User: What chemical problem does a nanobody face on this CAP domain-containing protein from Flavobacteriaceae?

Target: MRRSLHAILWAICLFVAVSCTKEATDDSVIPVALNAVEVEQELLQIVNEHRISLGSEPLQFNALAYDYANLHNDYMIAKGTISHDNFSSRASKIAAETDAKEIAENVAMDYPDAFEAFQGWLESPNHKGTMEADYTNTAISVKKSTDGTLFYTQIFFK

Starting nanobody: QVQLVESGGGLVQAGGSLRLSCAASRSLKNAIENGWYRQAPGKQRELVADILDDGILNYADSVKGRFTIARDNAKNTAYLQMNSLKPEDTAVYYCNALPSPGQRKMLWGQGTQVTVSS

Structure prediction before any mutation:
């Protein structure tokens, strides 16, 4: 009886799976923030009543500006804070489609209603100046995030 | 009220040059951005060149080496020098400005037609 010892050579370590490149499940279903339409309409009324009290013309609603205001609120909600990011892009697209010569924008968040948002803008010299300036067209978007926070974007142009 | 007025457009043969001017009714030396855009019929308005508030110059790839943007604060005027013009440069050219860092506002001129014949 001969016992032959064969040395077993080292098994090659196969890297079966090193990359957990798949992070958490990609959830393509993200809740879309809902418009607070009554707040939008009330805020436009308040802004226009303020303008009329100064002897200015009321601003006219514009549906294109409303689309861009909605998109910007979606951006800010996803970001979790107010921002003027991408303003040059929004303004250039509005100008191209409307031939507007001047575009401006006010943003806010975390006001419970239209009156308090208006007062917040009125107390800010730059936002006040924009609401009172010689514009002809506007749109106001107000969207509620999943935690109930209201986000506000008003676009102005002439 | 600040107004921007473009001038210097016109008809030119391919390979020619034009200089566009954008005159402001008041100083733009504190502007955070000055730019030139163009819009061909049925197309979106596109950036051609700009000067950012840090002095960085940007050009569209299609105009690099042919176009030069400059600003003359003493004259309240921005310029676009356009050399080696091509038929695809045909558009209405618009100047713009973002006049202040404290206010999110953009101003536009009325536009000037540039037509490049082949």
């Amino acid at each position: 009886m001969r016992r032959s010892l064969h040395a077993i050579l080292w098994a090659i370590c196969l890297f079966v799976a090193v990359s957990c490149t798949k992070e958490a499940t990609d959830d393509s279903v993200i809740p879309v923030a809902l418009n607070a339409v009554e707040v939008e309409q009330e805020l436009l009324q308040i802004v226009n009543e303020h303008r009329i009290s100064l002897g200015s013309e009321p601003l006219q609603f514009n549906a294109l500006a409303y689309d861009y205001a909605n998109l910007h609120n979606d951006y800010m909600i996803a970001k979790g804070t107010i921002s003027h990011d991408n303003f040059s892009s929004r303004a250039s697209k509005i100008a191209a489609e409307t031939d507007a010569k001047e575009i401006a924008e006010n943003v806010a968040m975390d006001y419970p209603d239209a009156f308090e948002a208006f007062q917040g803008w009125l107390e800010s010299p730059n936002h006040k100046g924009t609401m009172e300036a010689d514009y002809t067209n506007t749109a106001i978007s107000v969207k509620k995030s999943t935690d109930g926070t209201l986000f506000y974007t008003q676009i102005f142009f002439k | 009220q600040v107004q921007l007025v473009e001038s210097g457009g016109g008809l030119v043969q391919a390979g020619g040059s034009l200089r566009l001017s954008c005159a402001a009714s008041r100083s733009l030396k504190n502007a955070i951005e000055n730019g030139w855009y163009r819009q061909a019929p049925g197309k979106q308005r596109e950036l051609v060149a700009d000067i950012l508030d840090d002095g960085i110059l940007n050009y569209a790839d299609s105009v690099k080496g042919r176009f030069t943007i400059a600003r003359d604060n003493a004259k309240n005027t921005a310029y676009l020098q356009m050399n080696s013009l091509k038929p695809e440069d045909t558009a209405v050219y618009y100047c713009n400005a973002l006049p202040s860092p404290g206010q999110r506002k953009m101003l536009w001129g009325q536009g000037t037609q540039v037509t490049v014949s082949s």

Expert: The site spans helices and strands, mixing greasy side chains with polar and charged ones. A binder must cover the former while replacing the hydrogen bonds that the latter make with water. Every structure and every effect on binding described here is computed, not measured. Numbering runs sequentially along each chain, without an antibody scheme.

User: In the binder's CDR3 loop, L107 rests against target E102. What does L107Q do?

Expert: The mutant ranks worse and has no reliable pose. Leucine may cover the nonpolar stem of that glutamate better than a polar amide can.

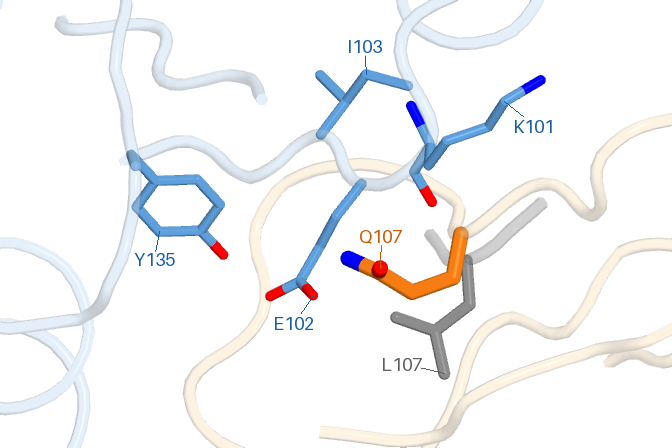
L107Q laid onto the parent's pose near target K101, E102, I103 and Y135, with the old side chain gray, the new one orange and target residues blue. Each close-up shows one of several predicted models, with close polar atoms joined by dashes; only those that persist from model to model count as bonds in the text.

User: Next is L98H/R104S/M106I, all in CDR3. L98 grazes target F87 and S88, R104 lies against H84 and F87, and M106 contacts F87, S88 and A91. The backbones of R104 and M106 also pair with target E105 and I103.

Expert: The modelled interaction gets weaker, and its geometry is uncertain. All three mutations alter the cover over target F87, a plausible cause, but their effects can't be separated.

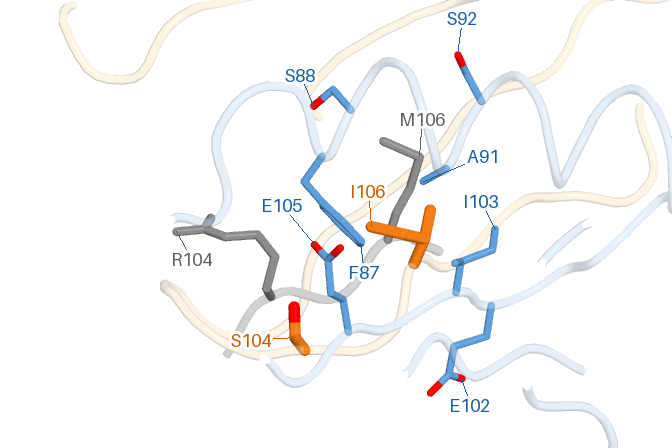
R104S and M106I laid onto the parent's pose near target F87, S88, A91, I103 and E105.

User: What about G102D? This CDR3 glycine hydrogen-bonds to target N126 through its backbone.

Expert: It ranks better and becomes the parent sequence. The aspartate keeps that backbone bond, while binder Q103 loses its bond to target T130. The contacts don't explain the gain, though replacing glycine may make the loop less floppy.

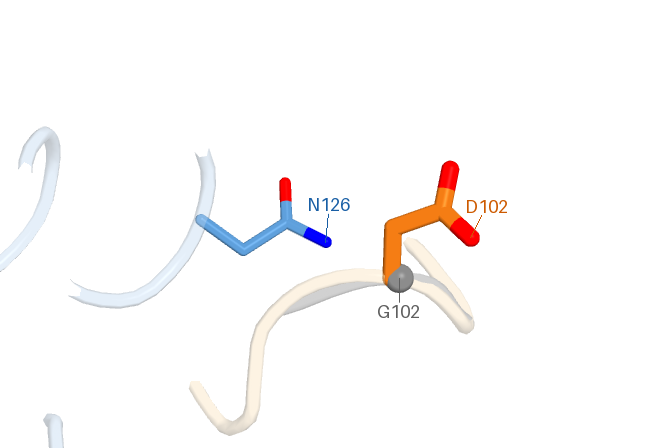
G102D beside target N126.

User: Binder Q103 now leans on target N126, and R104 on H84, F87 and E105. How does Q103Y/R104T fare?

Expert: Far worse in the ranking, with no trustworthy pose. Tyrosine might crowd the site, or threonine might be too short to cover target F87.

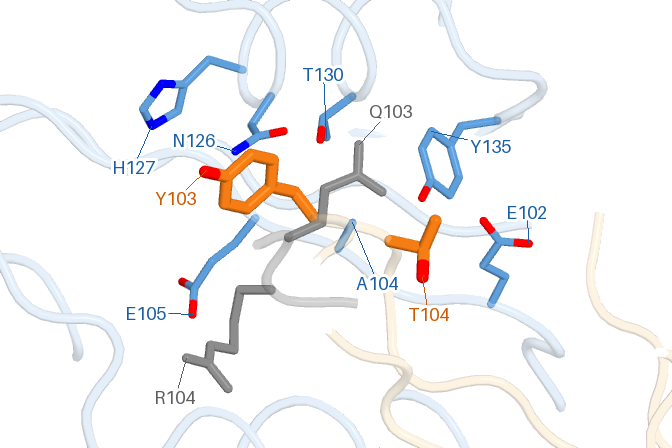
Q103Y/R104T laid onto the parent's pose near target E105, N126, H127 and T130.

User: And R104Y alone, at that same position against target H84, F87 and E105?

Expert: The modelled interaction gets stronger, so this mutation is carried forward. Tyrosine packs against H84 and F87 and preserves the backbone pairing with E105, while binder Q1 gains a hydrogen bond to target E102. A broad aromatic face probably suits the two target rings better than a flexible, charged arginine.

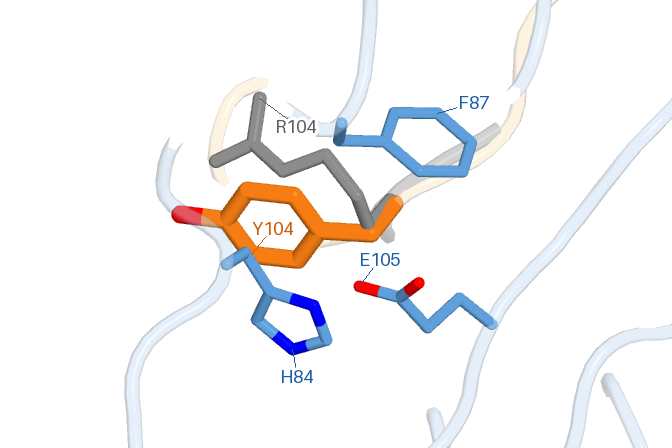
R104Y with target H84, F87 and E105.

User: Binder M106 sits against target F87, S88 and A91 and pairs with the I103 backbone. What happens with M106L?

Expert: The mutant ranks far worse and cannot be placed with confidence. Both residues are hydrophobic, so shape is the likely issue: unbranched methionine may fit where leucine's fork cannot.

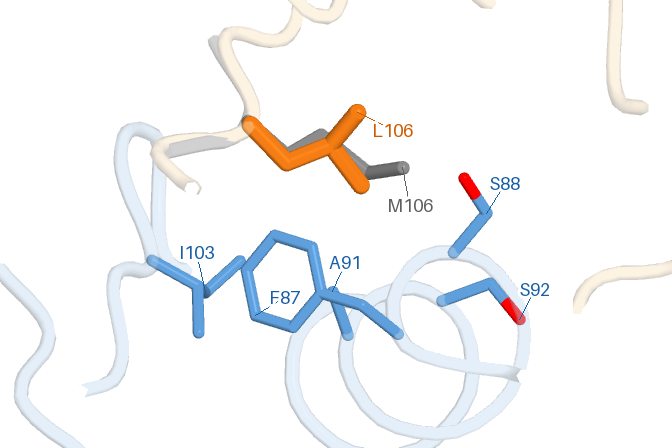
M106L near target F87, S88, A91, S92 and I103.

User: L98S/Q103N shortens two binder side chains, which touch target F87 and N126 respectively. What is the result?

Expert: The modelled interaction gets much weaker, and no dependable pose emerges. Serine would remove nonpolar cover from F87, and asparagine has less reach than glutamine. Either could be responsible.

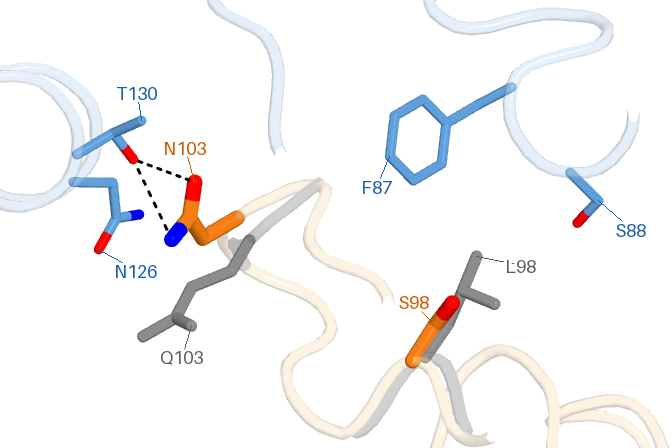
L98S/Q103N near target F87, S88, N126 and T130.

User: In CDR3, S100 has no steady target contact, while K105 lies against target E102 and A104 and forms a salt bridge with E102. What does S100A/K105I do?

Expert: It ranks better, and both mutations enter the parent sequence. A100 makes no steady contact either. I105 keeps the packing on E102 and A104, although the salt bridge and binder Q1's hydrogen bond disappear. Exposed salt bridges often contribute little, and isoleucine favors strand conformations, which may help here. Neither mutation can be credited alone.

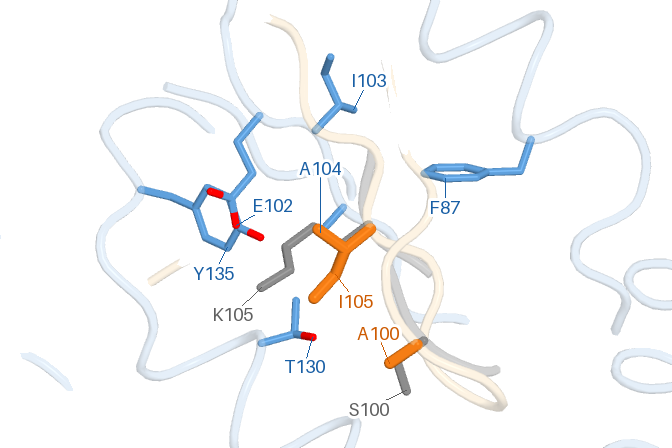
S100A/K105I near target E102, I103 and A104, with the old binder laid onto the new pose.

User: Next comes L57T/Q103S. L57, in CDR2, has no lasting target contact, and Q103 packs against and hydrogen-bonds to target N126.

Expert: This mutant ranks far worse. Serine retains a bond to N126 without the packing, and T57 stays off the interface. In the binder's framework, Q39 loses contact with target A96, and R45 loses its bond to the A95 backbone. That suggests a shift in how the nanobody sits.

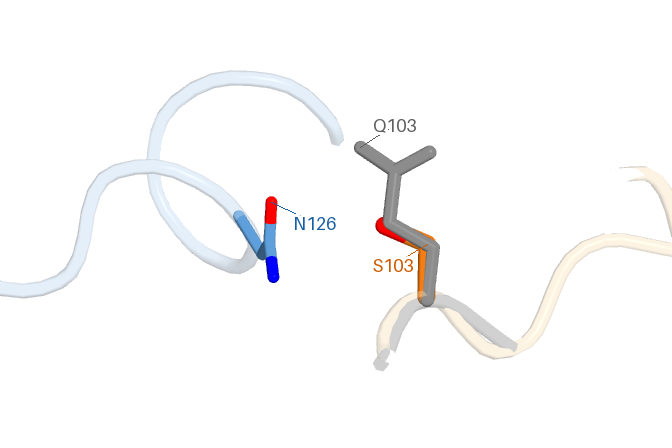
Q103S beside target N126.

User: A31L/Q103S pairs the same replacement at target N126 with a change in CDR1, where A31 has no steady target contact. How does it compare with the parent?

Expert: The modelled interaction is much weaker here too. S103 touches target N126 and H127 and bonds to T130, while L31 finds no partner. Binder R45 loses its bond to target A95, and binder D102 its backbone bond to N126, which may outweigh the new contacts.

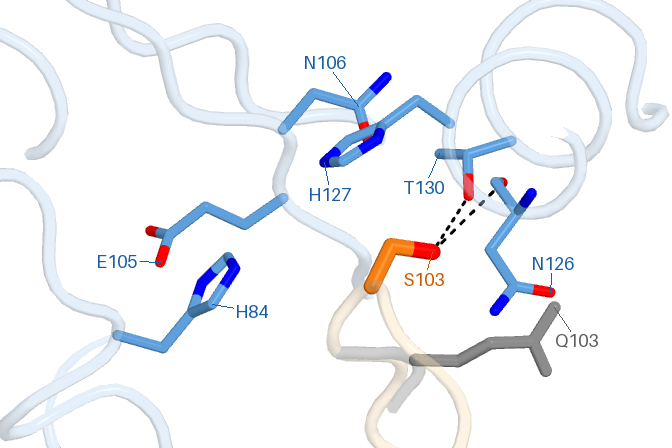
Q103S among target H84, E105, N106, N126, H127 and T130.

User: And P99D/Q103S? Binder P99, in CDR3, makes no regular target contact, and the parent's Q103 is still on target N126.

Expert: This pair ranks better and is kept. S103 hydrogen-bonds to target N106, T130 and the E105 backbone, and packs against H127. The new aspartate has no steady target contact. Elsewhere, binder K29 bonds to target N126, Y37 bonds to S92, and R45 forms a salt bridge with the target's own D99, while binder Q39 and R45 lose contacts with A96 and A95 respectively.

Since Q103S appears in both better and worse mutants, context evidently matters. Removing proline may let the loop seat the serine differently.

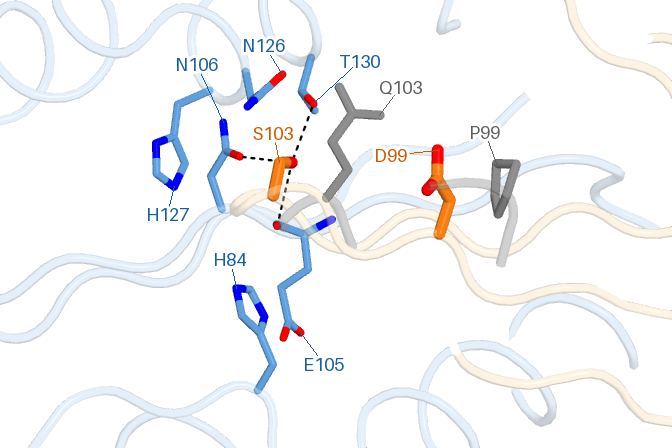
P99D/Q103S with target E105, N106, N126, H127 and T130.

User: L28I/I56S changes CDR1 and CDR2 residues that have no steady contact with the target. What is its effect?

Expert: The mutant ranks worse. Neither new residue engages the target, but the binder's K29 and Y37 lose their bonds to target N126 and S92, as its D102 and S103 gain packing on H127 and N126. The effect is presumably indirect, through loop shape.

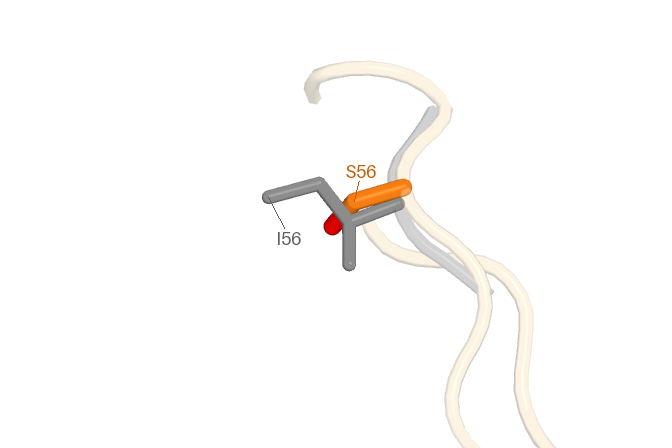
I56S, with no target residue close enough to be drawn.

User: Now K29P/I56S/P101G. Binder K29 hydrogen-bonds to target N126, P101 in CDR3 rests on that same residue, and I56 is off the interface.

Expert: The modelled interaction gets stronger, making this the parent sequence. P29 and S56 have no steady target contact, and G101 only brushes N126. Binder D102 trades its previous bond to N126 for packing there and backbone bonds to N126 and H127. Binder S103 loses its bond to target E105 and its packing on H127. Glycine may free the loop to present its backbone, but no single mutation is isolated.

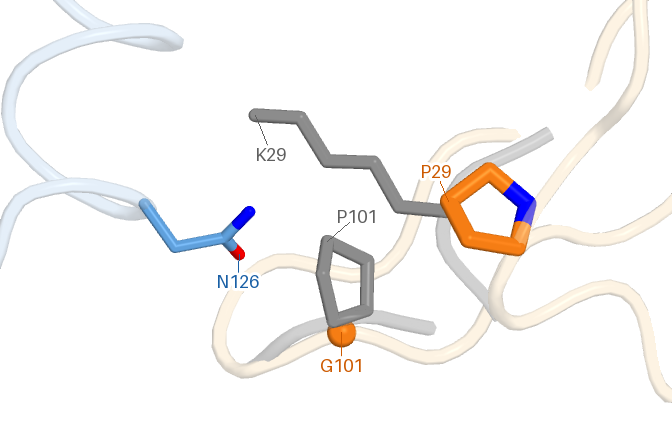
K29P and P101G near target N126.

User: Binder Y104 covers target H84 and F87 and pairs with the E105 backbone. What does Y104W change?

Expert: The ranking is essentially unchanged, so tyrosine stays. Tryptophan makes the same contacts, suggesting that the larger ring fits but adds little.

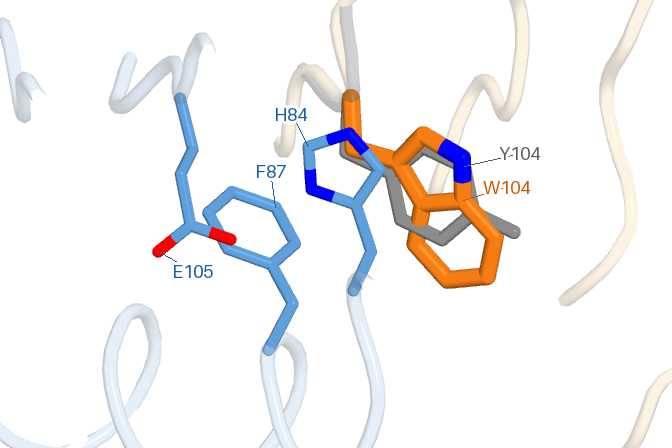
Y104W with target H84, F87 and E105.

User: And Y104H, against those same target residues?

Expert: That ranks worse. Histidine keeps the same partners, and binder S103 even gains a bond to the target E105 backbone and packing on N126 and H127. The smaller, more polar ring probably covers H84 and F87 less effectively.

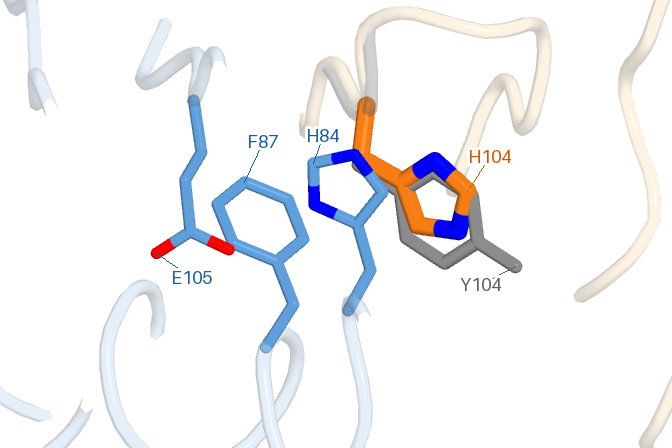
Y104H with target H84, F87 and E105.

User: Binder L98 packs against target F87 and S88, and I105 against E102. What about L98A/I105V?

Expert: The modelled interaction gets far weaker. V105 still touches E102, but A98 leaves F87 and only skims S88. Binder D102 loses its backbone bond and packing at target N126, while S103 gains contacts with E105, N126 and H127. Uncovering F87 is a likely cause: every mutant replacing L98 ranks worse, although each carries other mutations too.

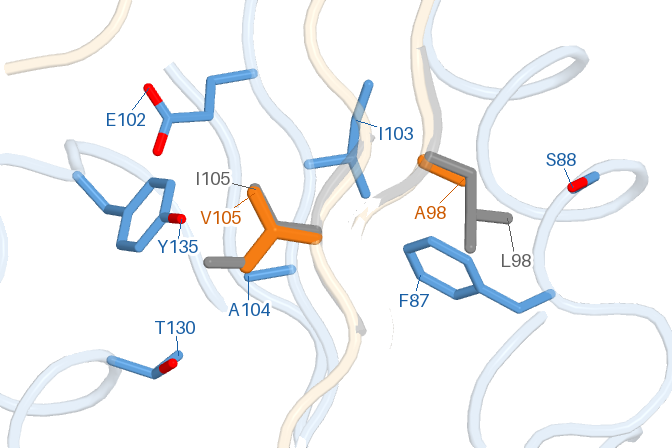
L98A/I105V near target F87, S88, E102 and A104.

User: Which design is best overall, and what does this target want from a binder?

Expert: The best carries K29P/I56S/P99D/S100A/P101G/G102D/Q103S/R104Y/K105I. It ranks far better than the start, and its interface is predicted with confidence.

Its sequence: QVQLVESGGGLVQAGGSLRLSCAASRSLPNAIENGWYRQAPGKQRELVADILDDGSLNYADSVKGRFTIARDNAKNTAYLQMNSLKPEDTAVYYCNALDAGDSYIMLWGQGTQVTVSS

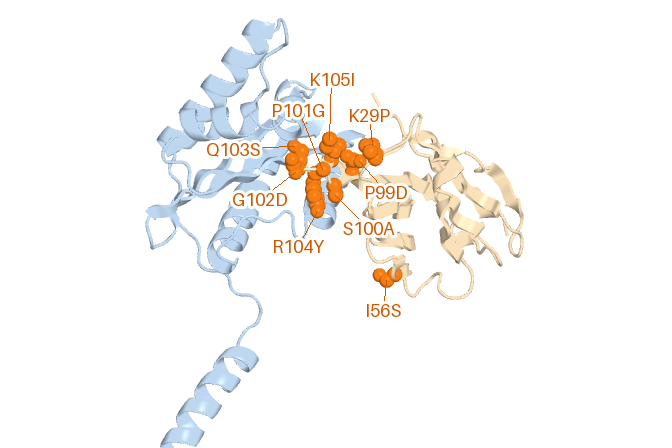
The whole final complex, with the target pale blue, the binder pale orange and side chains that differ from the start as orange spheres.

The predictions favor a binder that extends the target's sheet, with the backbones of binder residues 104, 106, 108 and 109 bonding to target E105, I103 and K101. Around target F87, they favor leucine at binder position 98, tyrosine or tryptophan at 104, and unbranched methionine at 106. Nonpolar I105 and L107 lie over target E102, where a salt bridge appears dispensable.

At the polar end, the best design bonds the backbone of its D102 to target H84, N126 and H127, and its small S103 to N106 and T130, though that serine is favored only in a suitable loop context. Binder E33, Y37, R45 and W108 add support at target S88, S92, D99 and A95 respectively.

The predictions argue against branching at binder position 106, glutamine at 107, histidine at 104 and, less certainly, small or polar residues at 98. They also caution against treating residues outside the interface as free to change.